The target is a PadR family transcriptional regulator from Eubacteriales.

Target sequence: MKKEDFKNNQKRDVSENFEAQFKKATLTLMVLTILSEREMYAYEIGQVALQRSNGRYKMPLLYTTINKLQEQGFVIESNKVISEDNRVRIYYRITDDGLIHLERLKLLYAELDQVIWSVVYNKDLSESVMAALYDGGNNEQNR

Starting minibinder: NPPPTPEQQKKIQELYREFLRNVDRYEEAARELASQGVPVDPDEDKLKQIEEEFLYKLSQVLAQ

The predicted pose of the binder on its target:
């Protein structure tokens, strides 16, 4: 294998791993954000994320993630219902500790995102430029 | 806890890709039924089982 071919293969592997690690690192932020809006059952959370991301953000380890969040005290079972096919459907809600954690995650992510933009694309982005990037499209339309 | 060896890492990547395919196959089957007008009531136990099988196989690779 030529030196250039080896480098290109390593680059592709790193890129695939980066995306997987990024999604893993943001799972808690995404799940808690969605549950902060209303109670949901697990599958529904994944569908909301998929729908809002136009298919770009899938949650393949969703049930494992919910179990972890329950162990951490951020999510609890709120209700059980029986579906039309006689399946037990467990609804979850975010706890007060989960809401506090979510707000910290939102602030931390916003700070880290600003760091990434400054280092990778353009050092010294102003507050007004950052506000336009995040608030201009989310101004009075943000819900 | 030592990091996975290169051979273990390759097996883990293969297991994860197969896991993703299993989830995608389930989702595709569910969309097919929905397109036929069949009400979709997701089988969360099946999806949970797919996750559990992946995690079990992962643990076997790591337990060398």
């Amino acid at each position: 294998m030529k030196k250039e071919d080896f480098k290109n293969n390593q680059k592709r592997d790193v890129s695939e791993n980066f995306e997987a690690q990024f999604k893993k690192a943001t799972l808690t932020l995404m799940v808690l954000t969605i549950l902060s809006e209303r109670e949901m059952y697990a599958y529904e959370i994944g569908q909301v994320a998929l729908q809002r991301s136009n298919g770009r953000y899938k949650m393949p380890l969703l049930y494992t993630t919910i179990n972890k969040l329950q162990e951490q005290g951020f999510v609890i079972e709120s209700n059980k219902v029986i579906s039309e096919d006689n399946r037990v459907r467990i609804y979850y809600r975010i706890t007060d500790d989960g809401l506090i954690h979510l707000e910290r995650l939102k602030l931390l992510y916003a700070e880290l995102d600003q760091v990434i933009w400054s280092v990778v694309y353009n050092k010294d982005l102003s507050e007004s430029v950052m506000a336009a990037l995040y608030d201009g499209g989310n101004n009075e339309q943000n819900r | 806890n030592p990091p996975p060896t290169p051979e273990q890492q390759k097996k883990i990547q293969e297991l994860y890709r197969e896991f993703l395919r299993n989830v995608d196959r389930y989702e595709e089957a569910a969309r097919e039924l929905a397109s036929q007008g069949v009400p979709v009531d997701p089988d969360e136990d099946k999806l949970k089982q797919i996750e559990e099988e992946f995690l079990y196989k992962l643990s076997q690779v790591l337990a060398q």

All structures and effects on binding described here were computed predictions, not measurements.

## Mutant 1

The changes R17K, L47R and E51R were made to the starting design. In the binder's first helix, R17 had formed a salt bridge with target E16. In its second, L47 had rested against target Y43 and Y63, while E51 had touched target L61 and hydrogen-bonded to the backbone of L62, Y63 and T64, and to the T64 side chain.

Predicted affinity sank far below the starting design, which remained the running best. No reliable complex emerged. Arginine cannot accept hydrogen bonds from backbone NH groups as glutamate does, so E51R was a plausible cause.

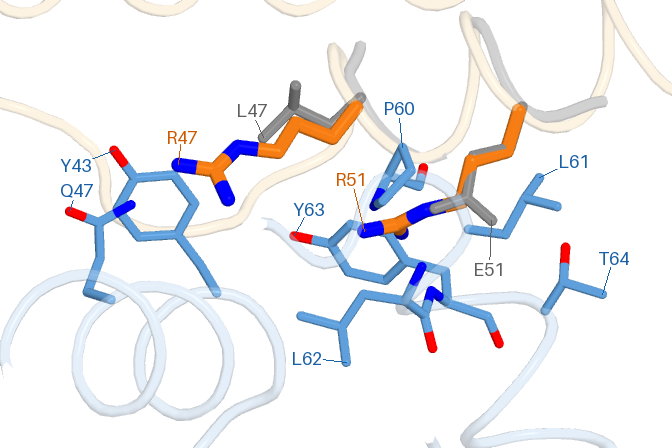
E51R and L47R overlaid on the earlier pose near target Y43 and L61 to T64, with old side chains gray, new ones orange and target residues blue. Dashes in these pictures mark polar contacts in a single prediction; the text follows the consensus of the predictions, so the two can differ.

## Mutant 2

K48L, E51D and L58E all fell in the second helix. K48 had lain against target Y63, E51 had bonded to the backbone there, and L58 had made no lasting contact.

Introducing them was predicted to lower binding sharply, leaving the binder's placement uncertain. Aspartate keeps the charge but is one carbon shorter, and may have failed to reach the backbone.

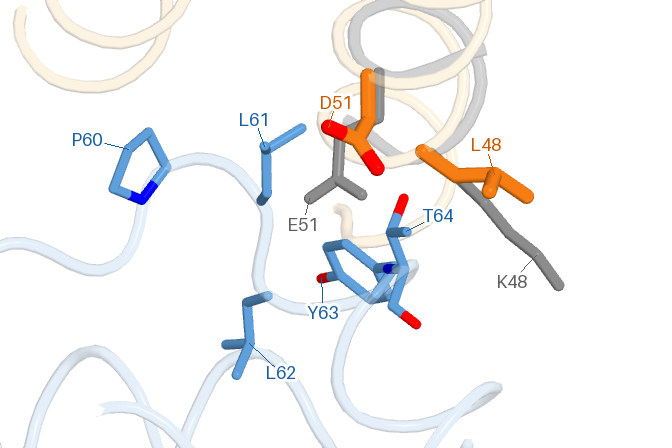
E51D and K48L overlaid on the earlier pose beside target P60 to T64.

## Mutant 3

This mutant combined R17H, F19Y and D41N. R17 had paired with target E16, and F19 had covered target P60 and L61. D41, in the binder's loop, had formed salt bridges with target R87 and R89 and hydrogen bonds with S83 and the D85 backbone, despite sitting near D85's negative charge.

Next to the running best, it was predicted to bind about equally well, and was not kept. H17 hydrogen-bonded to target E16, Y19 added a hydrogen bond to the target's L61 backbone, and N41 only grazed its former partners. Binder E27 gained a salt bridge with target K58, while binder L20 and P42 lost contacts. Gains and losses may have cancelled.

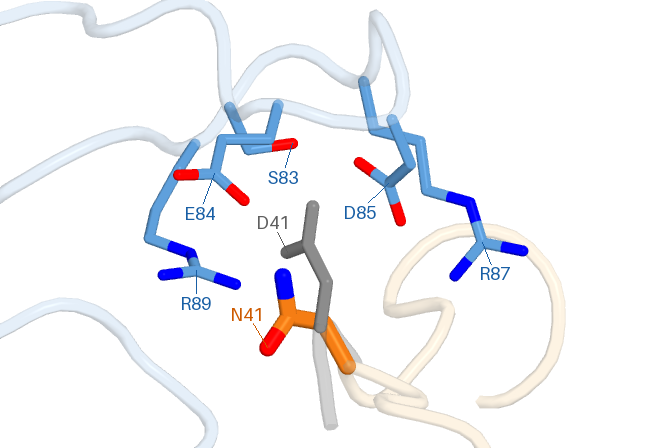
D41N beside target S83, D85, R87 and R89.

## Mutant 4

F19D, P42W and F54V came next. F19 and F54, on different helices, had both touched target L61. The loop residue P42 had nestled against target Y41, Y43 and R89.

With these changes the complex was expected to form far less readily, and no dependable structure was obtained. Losing both aromatic rings probably stripped nonpolar cover from target L61, and tryptophan may have crowded the loop.

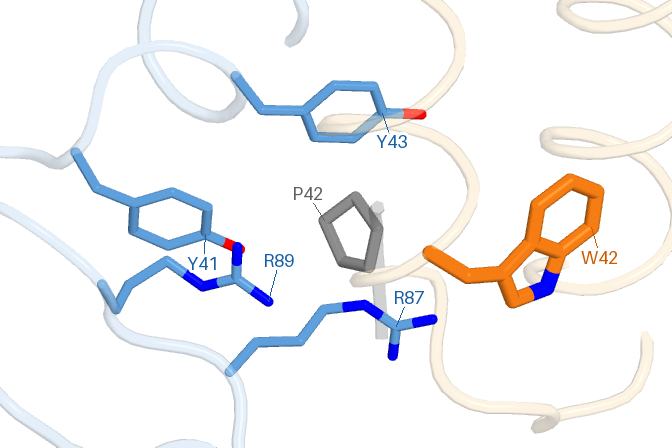
P42W overlaid on the earlier pose among target Y41, Y43, R87 and R89.

## Mutant 5

The changes were D24L, D41E and L55F. D24, in the first helix, had formed a salt bridge with target K58. D41 had paired with target R87 and R89, and L55, in the second helix, had touched target T64.

Relative to the running best, the modelled interaction was much weaker, with no settled binding mode. Leucine could not replace the charge pair, and phenylalanine may have been too bulky, but the three effects could not be separated.

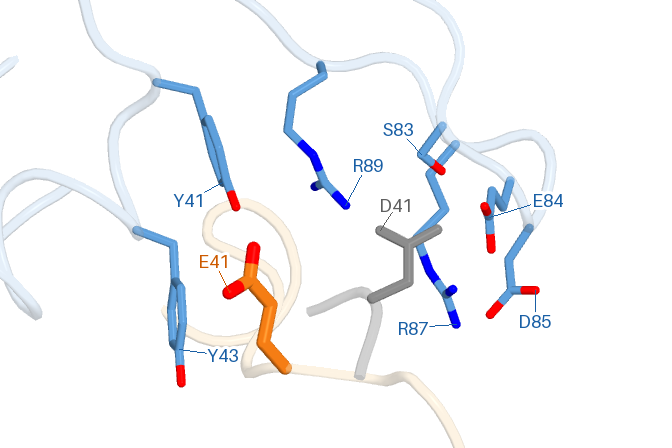
D41E overlaid on the earlier pose near target Y41, Y43, D85, R87 and R89.

## Mutant 6

R17K was joined by E44G and E51F. Besides the contacts of R17 and E51 described above, this involved E44 at the start of the second helix, which had hydrogen-bonded to the target's Y43 backbone and Y63 side chain and paired with R89.

Under these changes, predicted affinity moved steeply downward, and the binder could not be placed with confidence. Removing both glutamates probably left the second helix without its polar anchors.

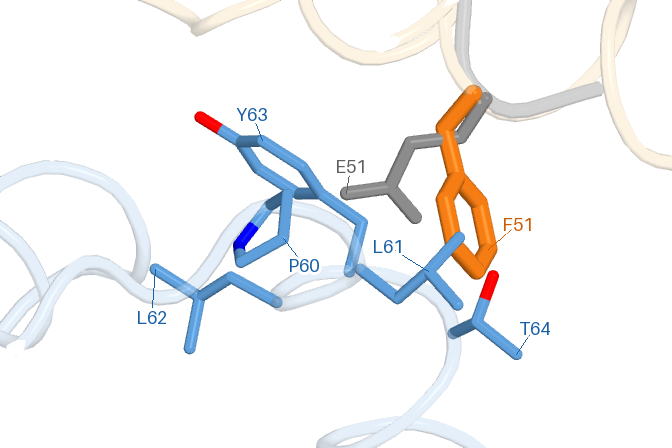
E51F overlaid on the earlier pose beside target P60 to T64.

## Mutant 7

This mutant carried F19W, D41N and E44Y. F19 had covered target P60 and L61, while D41 and E44 had both paired with target R89.

Its affinity probably fell far below the running best, and its pose was unresolved. D41N had been tolerated in mutant 3, so suspicion fell on the larger rings at 19 and 44, or on losing both acids together.

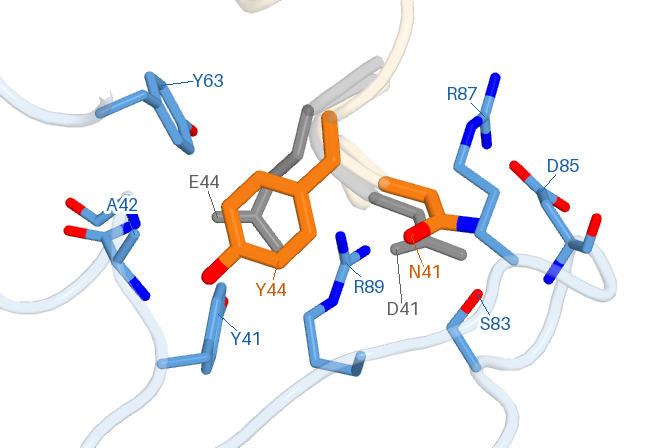
E44Y and D41N overlaid on the earlier pose near target Y43, Y63, R87 and R89.

## Mutant 8

E27N, D43L and E44Y each replaced an acid. E27, in the first helix, had hydrogen-bonded to target Y43. D43, in the loop, had paired with target R87, and E44 had bridged target Y43 and Y63.

Introducing them lowered predicted binding greatly, and no trustworthy contacts could be read. The loss of negative charge probably suited this arginine-bearing surface poorly.

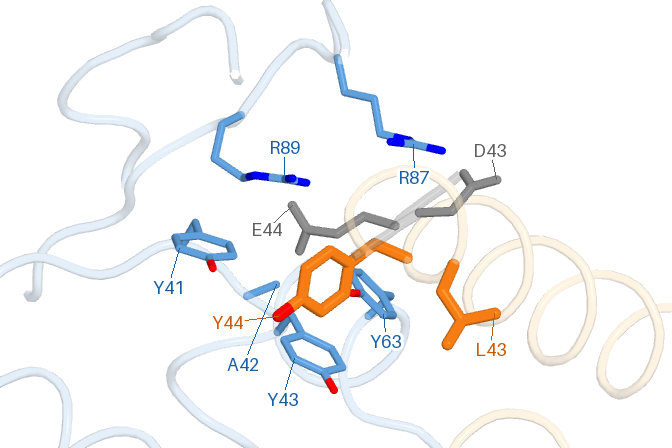
E44Y and D43L overlaid on the earlier pose near target Y43, Y63, R87 and R89.

## Mutant 9

F19L, E27D and E44S each made a side chain smaller. F19 had touched target P60 and L61, and both glutamates had contacted target Y43.

Next to the running best, this mutant was computed to bind far worse, without a convincing complex. Serine can hydrogen-bond, but probably lacked the reach and charge of E44. The other two changes may have added to the loss.

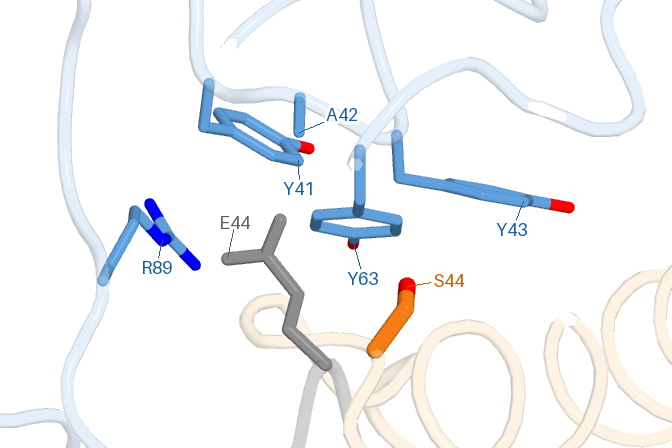
E44S among target Y41, Y43, Y63 and R89.

## Mutant 10

Here the changes were E27Y, D43N and E44A. The original acids had engaged target Y43, R87, and Y43 with Y63 and R89, respectively.

The complex was predicted to form much less readily, and its geometry was uncertain. As in mutant 8, the same three charges had been removed. A similar result with different replacements suggested that at least one of these acids mattered.

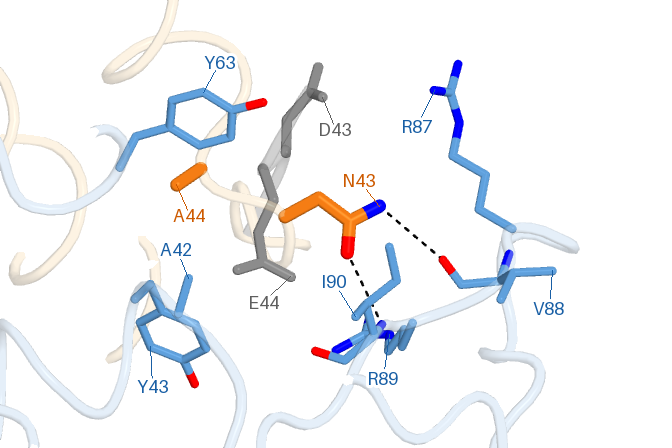
E44A and D43N near target Y43, Y63, R87 and R89.

## Mutant 11

This mutant combined Q13M, V40S and D41E. Neither Q13, in the first helix, nor V40, in the loop, had made lasting contact. D41 had lain among target S83, D85, R87 and R89.

Relative to the running best, the predicted interaction was stronger, and all three changes were carried forward. M13 lay against target E16 and N17, and S40 brushed target D85 and R87. E41 moved away from target D85, retained the R89 salt bridge, hydrogen-bonded to Y41 and leaned on Y41 and Y43. As in mutant 3, binder E27 gained target K58 while L20 and P42 lost contacts.

Added contact at 13 and less repulsion at 41 may both have helped, though neither was isolated. D41E had also been in mutant 5, so that loss probably depended on its companions.

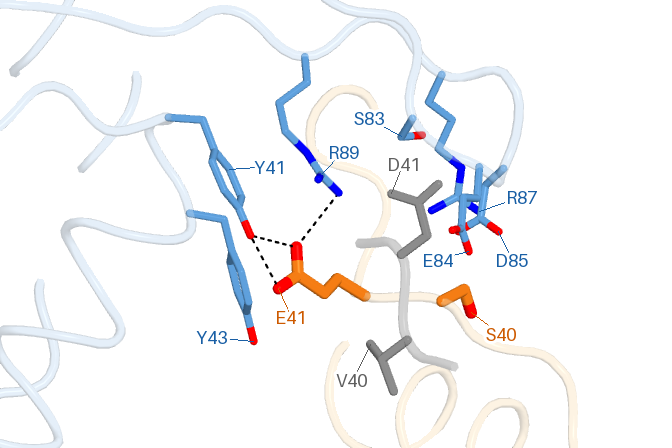
D41E and V40S near target Y41, Y43, D85, R87 and R89.

## Mutant 12

R17E, V23R and E44Y were made on the new running best. R17 had paired with target E16 while lying near R12. V23, in the first helix, had only skimmed target K58, and E44 had bonded to target Y43 and Y63.

Under these changes, computed affinity dropped steeply, and no reliable pose remained. E17 would have faced the target's acidic E16, and R23 its basic K58, so repulsion probably compounded the loss of E44.

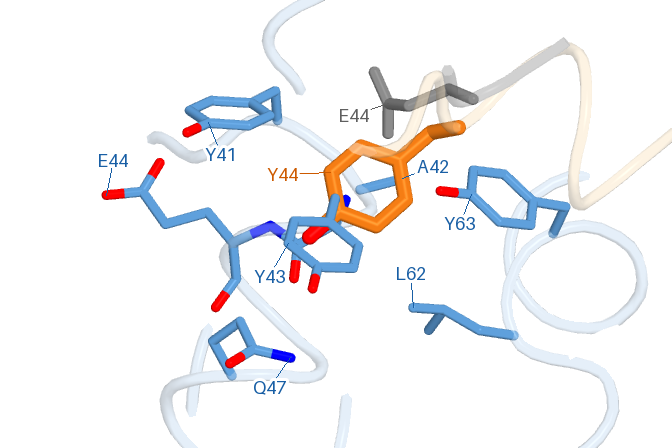
E44Y overlaid on the earlier pose near target Y41, Y43 and Y63.

## Mutant 13

The changes were M13A, R17K and D43G. M13 and R17 had both contacted target E16, and D43 had paired with target R87.

This mutant's affinity probably sank far below the running best, with the binder's position left in doubt. Alanine offered little surface, and glycine removed a salt bridge and may have loosened the loop. Lysine kept the charge at 17, and its own effect was unclear.

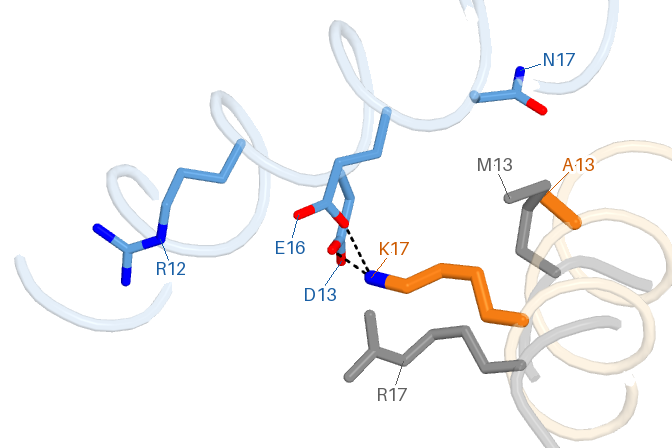
R17K and M13A beside target R12, D13, E16 and N17.

## Mutant 14

This mutant carried E27A, E44K and E51R. E27 had paired with target K58, while E44 and E51 had hydrogen-bonded to the target's backbone at Y43 and at L62 to T64.

Introducing them was expected to lower binding drastically, and no credible complex was found. Two hydrogen-bond acceptors had become positively charged donors, a likely mismatch with backbone NH groups.

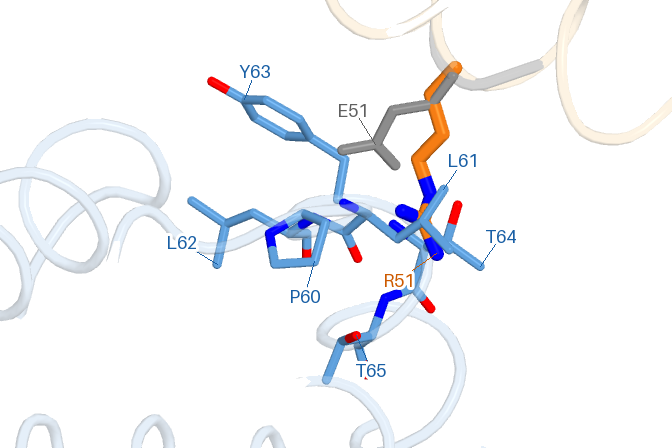
E51R overlaid on the earlier pose beside target P60 to T65.

## Mutant 15

Q9L, S40V and I50M were tried together. Q9, in the first helix, had lightly touched target N17, and S40 had brushed target D85 and R87. I50, in the second helix, had made no persistent contact.

Next to the running best, the mutant was predicted to bind worse, and was set aside. L9 lay against target D13, V14 and N17, but V40 and M50 found no steady partner, and binder F19 lost target L61. Binder E51 gained contacts. Leucine may have suited its largely polar surroundings poorly, or serine may have served the loop better than valine.

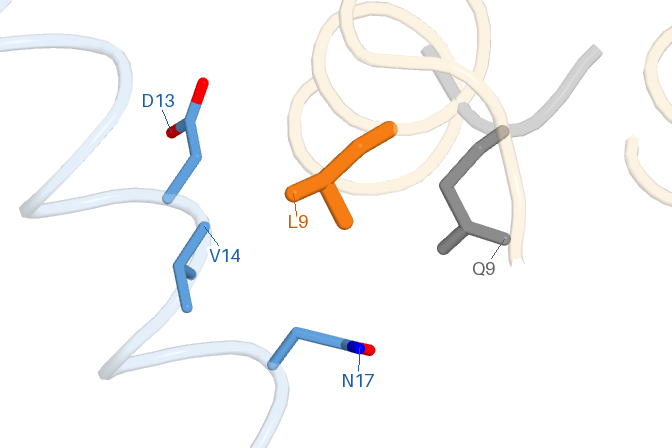
Q9L beside target D13, V14 and N17.

## Mutant 16

The changes were E18Q, F19Y and V38G. F19 had rested against target L61. Neither its neighbour E18 nor the loop residue V38 had contacted the target consistently.

The complex was predicted to form more readily, and this mutant became the running best. Y19 stayed against target L61 and hydrogen-bonded to its backbone. Q18 and G38 made no lasting contact, but binder P39 now met target D85 and R87, while binder L55 lost target L61.

The tyrosine hydroxyl may have helped, and glycine may have let the loop settle closer. F19Y had made the same bond in mutant 3 without a net gain, so it could not take sole credit.

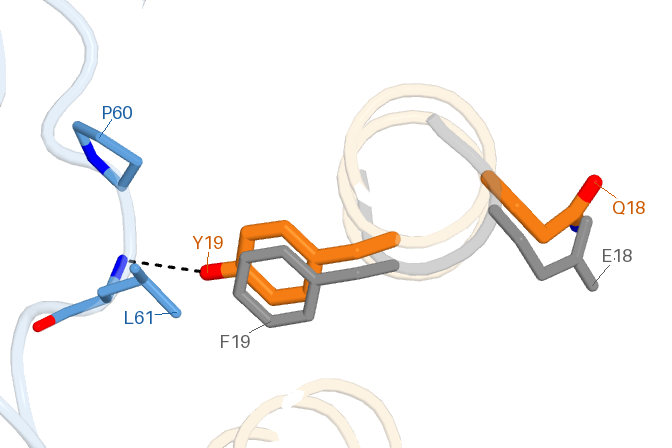
F19Y and E18Q near target P60 and L61.

## Mutant 17

This mutant combined L20K, E41D and E51D. L20, in the first helix, had grazed target P60. E41 had engaged target Y41, Y43, R87 and R89, and E51 had bonded to the target's backbone from L62 to T64.

Relative to the running best, the modelled interaction was far weaker, with no dependable pose. Aspartate at 41 had been workable in the starting design, making E51D, shared with mutant 2, or the new charge at 20 likelier causes.

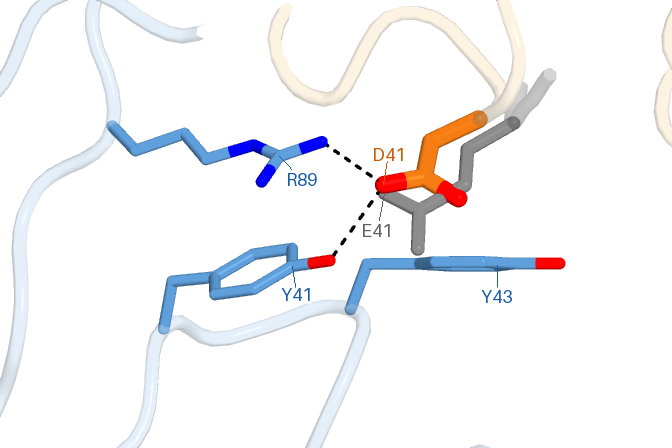
E41D overlaid on the earlier pose beside target Y41, Y43 and R89.

## What the predictions favored

The best design overall was mutant 16, carrying Q13M, E18Q, F19Y, V38G, V40S and D41E. It had a confidently modelled interface and was predicted to bind far better than the start.

Final sequence: NPPPTPEQQKKIMELYRQYLRNVDRYEEAARELASQGGPSEPDEDKLKQIEEEFLYKLSQVLAQ

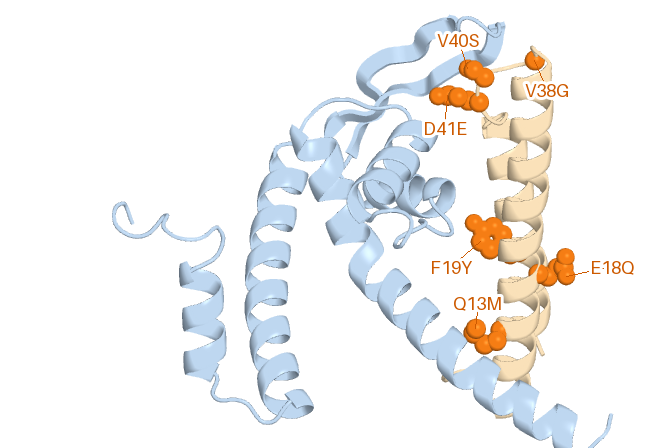
The final complex, with the target pale blue, the binder pale orange and side chains that differ from the start as orange spheres.

The predictions favored glutamates at binder positions 44 and 51, long enough to accept hydrogen bonds from the target's backbone at Y43 and at L62 to T64. Every mutant that replaced either fared far worse, although always alongside other changes. Between them, binder L47 lay against target Y43 and Y63, and K48 against Y63.

In the binder's loop, the favored arrangement had E41 reaching target Y41 and R89, D43 beside target R87, and small residues at 38 and 40. Target L61 was covered by the binder's aromatic Y19 and F54. Along the first helix, M13 supplied contact with target E16 and N17, R17 paired with target D13 and E16, and D24 and E27 paired with target K58.

The predictions disfavored combinations that shortened, neutralized or reversed the two anchoring glutamates, removed several acids at once, stripped the rings from around target L61, or set like charges against target E16 and K58.